The target is Multiubiquitin.

Target sequence: MSDIGIAEQDRQVRHRYKIIVNTRERTVEDRTLSFAQVVALAFPGAQGGDVVFTVTYHRAVGPQRDGNLSEGGTVTVKNGTIFDVTRTRRS

Starting nanobody binder, numbered sequentially along its chain: QLQLVESGGGLVQAGGSLRLSCTASGSADFMGWFRQGPGKEREFVAVIDLSDGSTYYVDSVKGRFTISRDNAKNTLYLQMNSLKSEDTAVYYCAAFQDSADLVETYWGKGTRVTVSS

Computed backbone of the complex, before any changes:
Amino acid sequence: MSDIGIAEQDRQVRHRYKIIVNTRERTVEDRTLSFAQVVALAFPGAQGGDVVFTVTYHRAVGPQRDGNLSEGGTVTVKNGTIFDVTRTRRS
Amino acid sequence: QLQLVESGGGLVQAGGSLRLSCTASGSADFMGWFRQGPGKEREFVAVIDLSDGSTYYVDSVKGRFTISRDNAKNTLYLQMNSLKSEDTAVYYCAAFQDSADLVETYWGKGTRVTVSS
């Protein structure tokens, strides 16, 4: 079971995806991203219970290629999947 | 190795228009434009899905920029209208190849757009 760096590329296992989060290209290793994972990519270190995040996605994989990602939900990504994440304070 | 060659950058007055071109040496699943202003991170501008022609734009350019392609020439375009000083940047063509075996992003060298007031 030895893996050589060249052999890993030759085994042709997909392990990275190039996505766009708030206009920034990001590389992810998970094909299925949770709400929390997407928020963390957009706003690293965001904490606190008085903030609301809204996540929309585009060019995703699956029956719904565009939509809203709700808390507790996931999105399956491909190269070029786009996330827009908005942070607002609860008032 | 996919090669991307941009052209069409230049100096233009605010309110003006400019059309960028990007010729690709091969096929891609998605192509798009990114831009990098002085001292800033490279940011997404627009993308087109080459399988169905659907497009997506960053909010700041919606209604002003149009991405399109000419499959016969293997060329990607960005029509930029109503240019603003904040559009000043080096514009990069990008191509995303997504095969079952390897995921690659290819970048052109960039073409400079300067919007003067």

The structures here are computed rather than measured, so read every effect on binding as a prediction.

Scoring the first candidate, Thr55→Tyr with Tyr56→Thr, suggests poorer binding than the starting design. The binder's Tyr56 originally hydrogen-bonds to target His58 and Asp84 and rests against His58 and Ile82, while its Thr55 only grazes target Arg59. Threonine is probably too short to replace the ring at 56, but the candidate cannot be placed reliably on the target, so the cause is uncertain. The starting design remains the current lead.

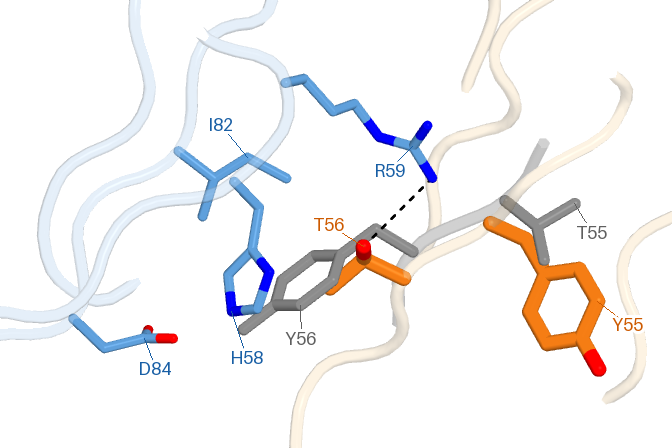
Thr55→Tyr and Tyr56→Thr, with old side chains in gray, new ones in orange, and target His58, Arg59, Ile82 and Asp84 in blue. These views use one predicted model apiece and draw its polar contacts as dashes; the text counts only contacts that most of the models share.

Against the target, the form with Val47→Gln and Tyr56→Phe is predicted to perform worse than the current lead. Phenylalanine keeps the ring at 56 but lacks the hydrogen-bonding hydroxyl, and glutamine puts a longer, polar group where valine lies against target Arg59. Either could matter, and the modeled complex is too uncertain to tell. Neither edit is kept.

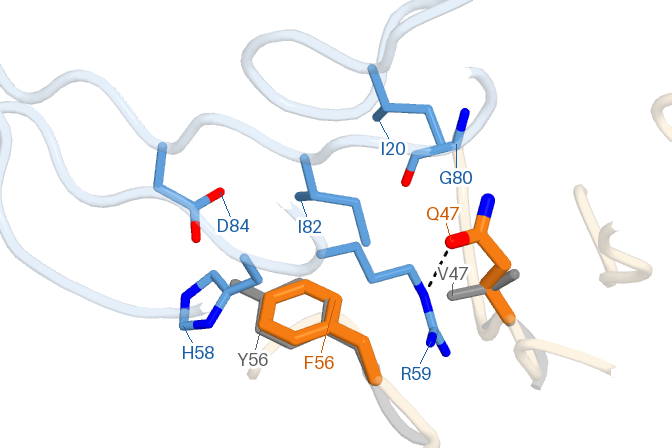
Val47→Gln and Tyr56→Phe, shown with target residues including His58, Arg59, Ile82 and Asp84.

For Phe30→Leu with Asp101→Glu, the predicted change in binding is a large increase. The binder's Phe30 presses against target Arg59, Lys78 and Asn79, whereas leucine just brushes Arg59, Asn79 and Gly80. Position 101 goes from a faint touch on target Val13 to no lasting contact. These lighter contacts do not explain the gain, though a smaller residue at 30 may let the binder settle more easily against the target's loops. Both edits enter the current lead.

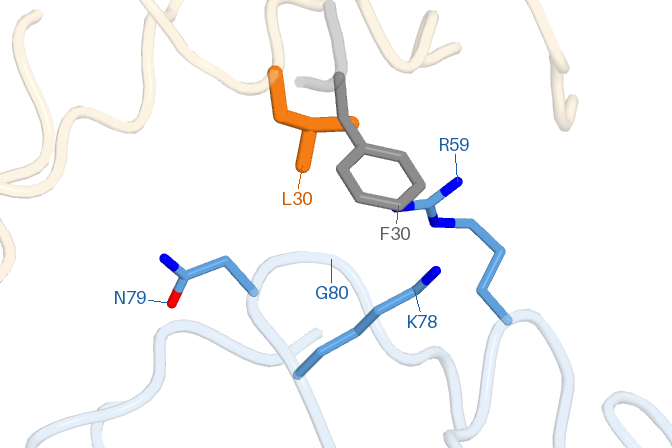
Phe30→Leu beside target Arg59, Lys78, Asn79 and Gly80.

After Phe96→Lys and Glu101→His, the binder is expected to bind much more loosely. Its Phe96 lies along target Lys18. Lysine keeps that contact, reaches target Asn79 and forms a salt bridge with Glu25, but binder Phe34 loses its hold on target Ile20. Position 101 has no stable partner before or after. The new charge pair may be poor compensation for an aromatic ring, especially beside another lysine, and both edits are dropped.

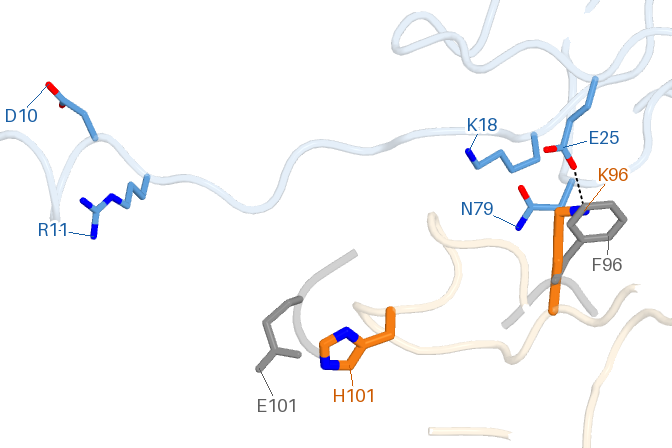
Phe96→Lys and Glu101→His with target Asp10, Arg11, Lys18, Glu25 and Asn79.

Modeling Val103→Gly suggests better binding to the target. Valine leans against target Arg16, while glycine hydrogen-bonds to it through the main chain, including a backbone-to-backbone link. Removing the side chain plausibly lets the chains draw close enough to pair. Elsewhere, binder Leu30 settles against target Arg59 and Gly80, and binder Phe96 against target Asn79, although the binder gives up Phe44's contact with target Ile82 and Tyr56's hydrogen bond to target His58. Gly103 is carried forward.

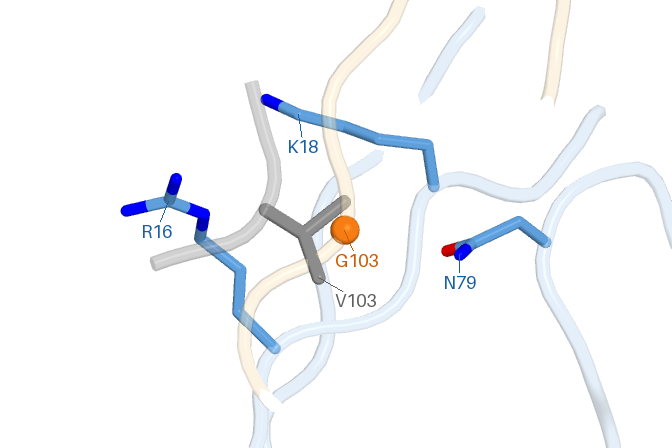
Val103→Gly near target Arg16, Lys18 and Asn79.

The Gly103→Gln form is predicted to perform far worse than the current lead. The backbone bonds to target Arg16 disappear, and glutamine only skims Arg16, Tyr17 and Asn79. Binder Asp98 also loses the salt bridges it now has with target Arg59 and Lys78, and new contacts with target Glu25 do not make up the difference. This single edit supports the idea that a side chain at 103 obstructs backbone pairing, so glycine stays.

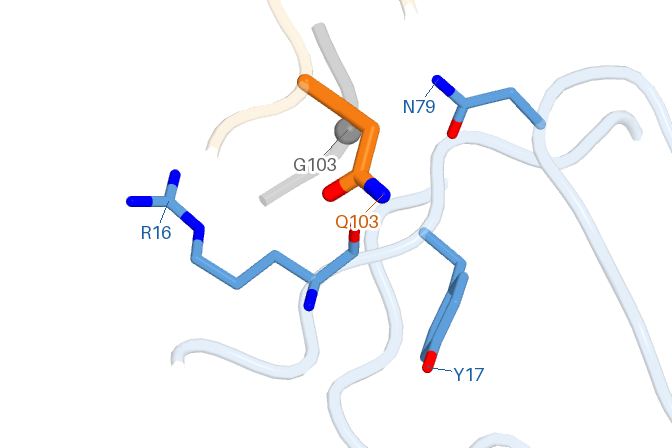
Gly103→Gln with target Arg16, Tyr17 and Asn79.

The computed effect of Glu101→Asp with Leu102→Pro is an increase in binding. In the current lead, Glu101 rests on target His15 and pairs its backbone with Arg16. The shorter aspartate fits against target His15 and Tyr17 and hydrogen-bonds to both, as well as to the backbone of Arg16. Proline keeps leucine's contact with target Arg16 but lets go of Arg14, and binder Asp98 gains backbone bonds to target Asn79. Proline may stiffen the loop in a shape that suits aspartate, though their contributions cannot be separated. Both are kept, returning position 101 to its starting residue.

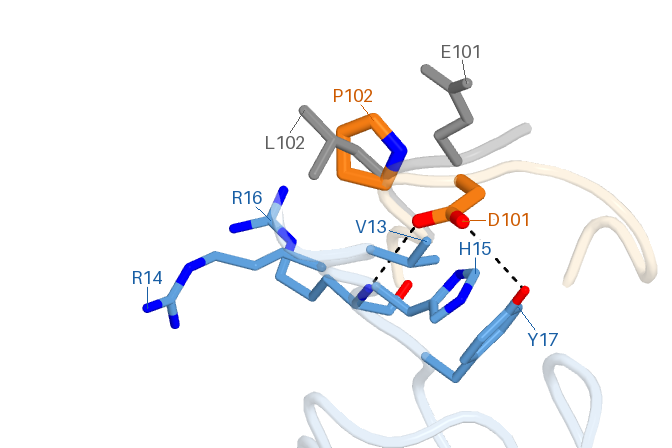
Glu101→Asp and Leu102→Pro along the target stretch from Val13 to Tyr17.

After Asp98→Lys, the binder is expected to bind about as before. Aspartate forms salt bridges with target Arg59 and Lys78, and lysine instead brings a positive charge close to both. It still lies against target Lys78 and pairs its backbone with Asn79, while binder Asp49 and Ser54 gain contacts with target Arg59. The main chain may matter more than the charge here, or the neighbors may compensate. The current lead keeps Asp98.

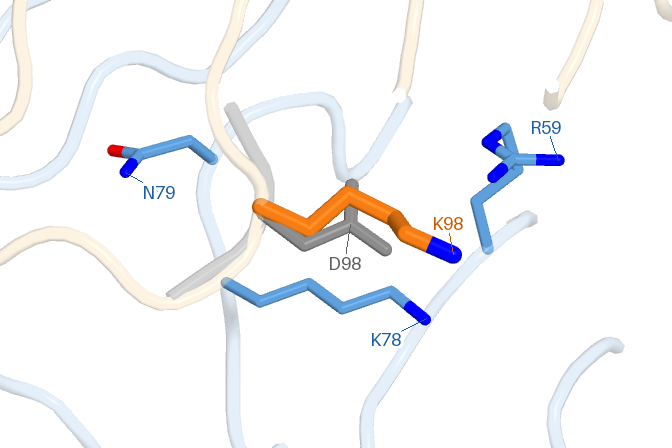
Asp98→Lys beside target Arg59, Lys78 and Asn79.

Scoring Ser99→Asp with Ala100→Gly suggests essentially unchanged binding. Position 99 hardly reaches target Asn79 with either side chain, and position 100 hydrogen-bonds to Asn79 through its backbone, which glycine does as readily as alanine. That likely explains the tolerance, even though binder Asp101 no longer sits snugly against target Tyr17. Neither edit is adopted.

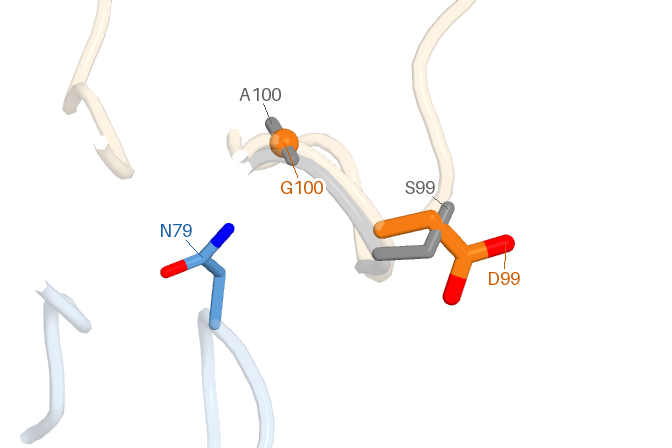
Ser99→Asp and Ala100→Gly with target Asn79.

Against the target, the candidate with Leu30→Glu and Gly103→Asp is predicted to fare far worse than the current lead. Glu30 trades leucine's contact with target Gly80 for salt bridges to Arg59 and Lys78, but Asp103 loses the backbone bonds to target Arg16. The binder shifts position, and its Phe96 comes away from target Lys18 and Ile20. Given the result with glutamine, losing Gly103 is the likelier cause, although Glu30 is not tested alone. Both edits are discarded.

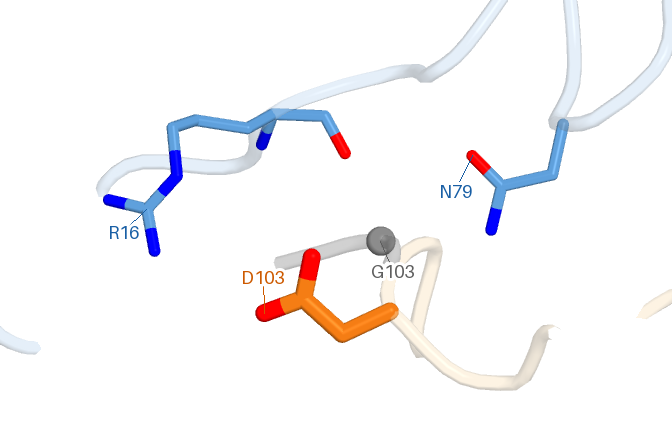
Gly103→Asp near target Arg16 and Asn79.

For Leu30→His with Asp98→Ile, the predicted change in binding is a large decrease. Leucine nestles against target Arg59 and Gly80, while histidine makes only glancing contact with Arg59. Isoleucine preserves the backbone bonds to target Asn79 and the contact with Lys78 but cannot form salt bridges, and binder Phe96 parts from target Ile20. Since lysine is tolerated at 98, lost negative charge alone seems an unlikely explanation; histidine's fit or isoleucine's branched shape may be responsible. The current lead stands.

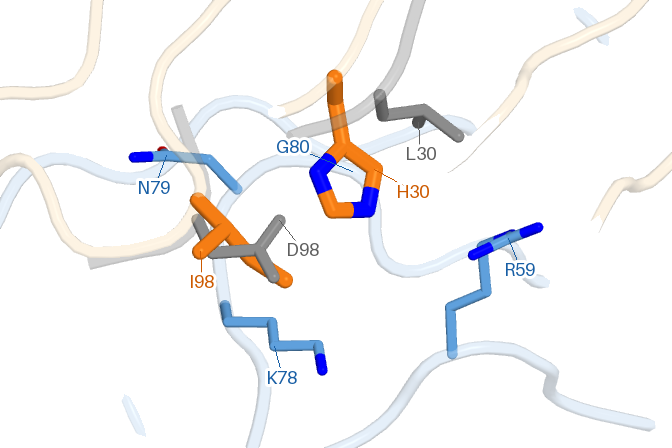
Leu30→His and Asp98→Ile with target Arg59, Lys78, Asn79 and Gly80.

After Gln97→Lys and Glu104→Val, modeled binding stays about the same. Position 97 hydrogen-bonds to target Asn79 through its backbone, and lysine does so too. Valine gives up Glu104's salt bridge to target Arg16 and merely brushes Lys18. That bridge may contribute little, as is common when water competes for the charges, although the edits could also offset each other. Neither is carried forward.

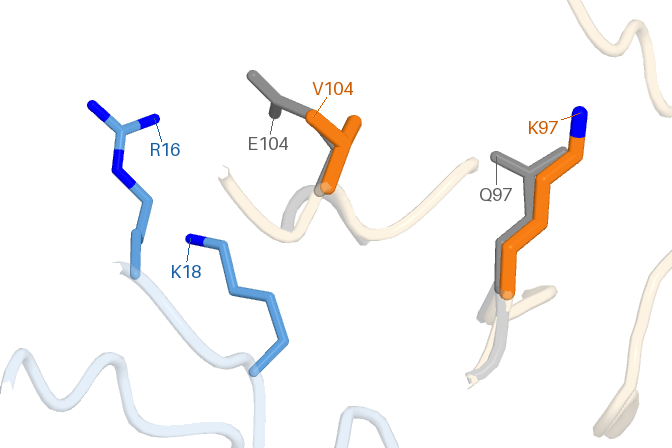
Gln97→Lys and Glu104→Val with target Arg16 and Lys18.

Modeling Val47→Ile with Asp49→Ser suggests much poorer binding. Valine now only grazes target Ile82, and isoleucine adds nothing firmer than light touches on Ile20, Arg59 and Gly80. Serine loses Asp49's salt bridge to target Arg59 and finds no steady replacement. Binder Asp98 also loses its bridge to that arginine, and binder Phe96 leaves target Ile20 and Gly80. Asp49 may hold the arginine in place for its neighbors, though Ile47 could share the blame. Both edits are dropped.

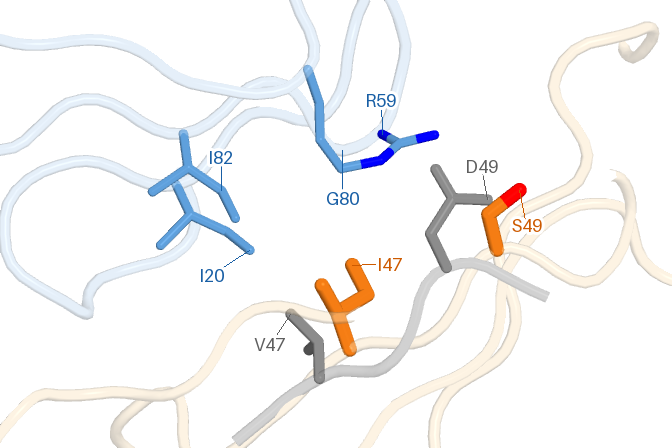
Val47→Ile and Asp49→Ser with target Ile20, Arg59, Gly80 and Ile82.

The form with Asp49→Trp and Pro102→Tyr is predicted to perform far worse than the current lead. Tryptophan lies against target Arg59 and Ile82 in place of the salt bridge, and tyrosine retains little of proline's contact with target Arg16. Binder Leu30 and Tyr56 both lose their packing against target Arg59, so the bulky ring may be disrupting the arrangement around that residue. The loop may also miss proline's rigidity. Neither edit is kept.

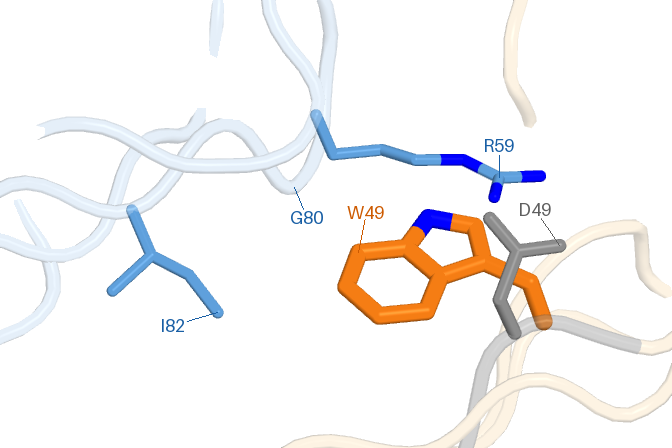
Asp49→Trp beside target Arg59, Gly80 and Ile82.

The computed effect of Pro102→Tyr with Thr105→Asp is a large drop in binding. Position 102 moves from target Arg16 to Val13, while position 105 exchanges a hydrogen bond to target Glu25 for a salt bridge with Lys18. Other salt bridges appear, yet binder Phe96 leaves target Ile20 and Gly80, and binder Asp98 loses its backbone pairing with target Asn79. Both candidates carrying Tyr102 fare badly, consistent with proline shaping the loop, but neither isolates that edit. The current lead is unchanged.

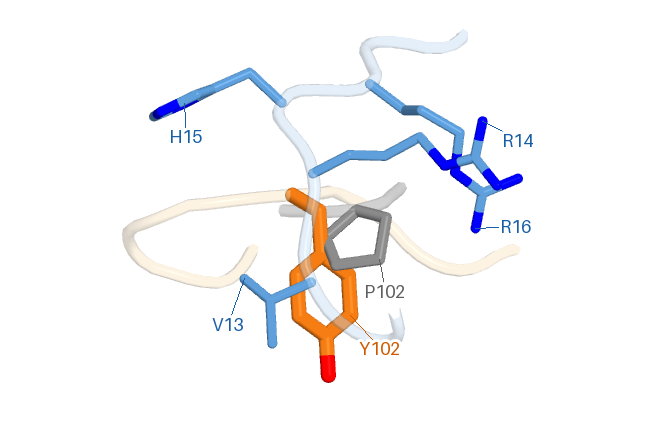
Pro102→Tyr with target Val13, Arg14, His15 and Arg16.

After Asp49→Tyr, the binder is expected to bind far more loosely. Tyrosine cannot reproduce the salt bridge to target Arg59, and no dependable bound arrangement emerges to show its contacts. This edit stands alone, so it confirms that the predictions are sensitive to position 49. Small serine and large tryptophan also accompany steep losses, pointing to the missing negative charge as a common cause. Asp49 stays.

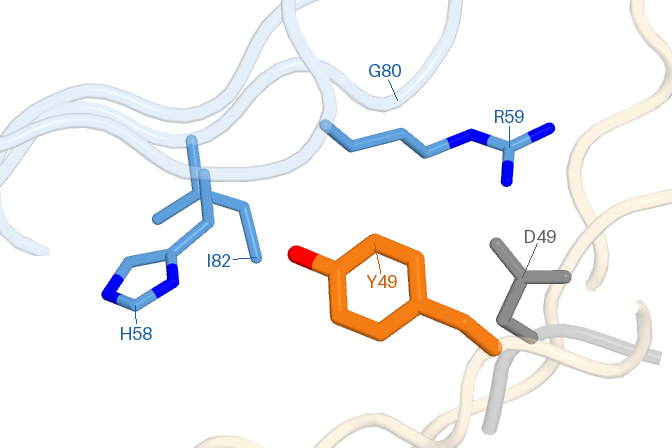
Asp49→Tyr with target His58, Arg59, Gly80 and Ile82.

The best design overall carries Phe30→Leu, Leu102→Pro and Val103→Gly, with aspartate back at 101. It is predicted to bind far better than the starting design, and its interface is modeled with confidence.

Final sequence: QLQLVESGGGLVQAGGSLRLSCTASGSADLMGWFRQGPGKEREFVAVIDLSDGSTYYVDSVKGRFTISRDNAKNTLYLQMNSLKSEDTAVYYCAAFQDSADPGETYWGKGTRVTVSS

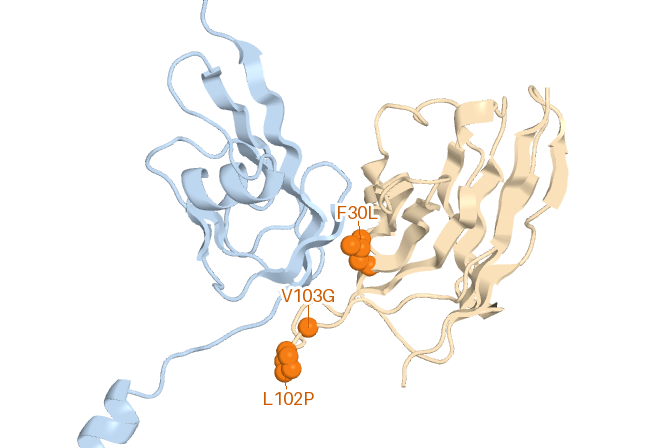
The final complex, with the target in pale blue, the binder in pale orange and the side chains that differ from the start as orange spheres.

The predictions favor a binder whose loop from 96 to 103 lies close along the target and bonds through its backbone to target Arg16 and Asn79. That means glycine at binder position 103, with aspartate at 101 and proline at 102 favored as a pair. Around target Arg59, they favor a short acidic side chain at binder position 49 and, on evidence from paired edits, a medium aliphatic one at 30 and tyrosine at 56. Binder Phe96 supplies an aromatic surface over target Lys18 and Ile20, joined at Ile20 by binder Phe34 and Phe44, which are never varied.

Binder positions 97 to 100 and 104 tolerate some substitutions without predicted gain. The changes to avoid are adding a side chain at 103, removing the acid at 49, and probably replacing Phe96 or Pro102. Extra salt bridges are not enough on their own: candidates that gain them while losing backbone pairing or aromatic contact with target Ile20 are predicted to bind much more weakly.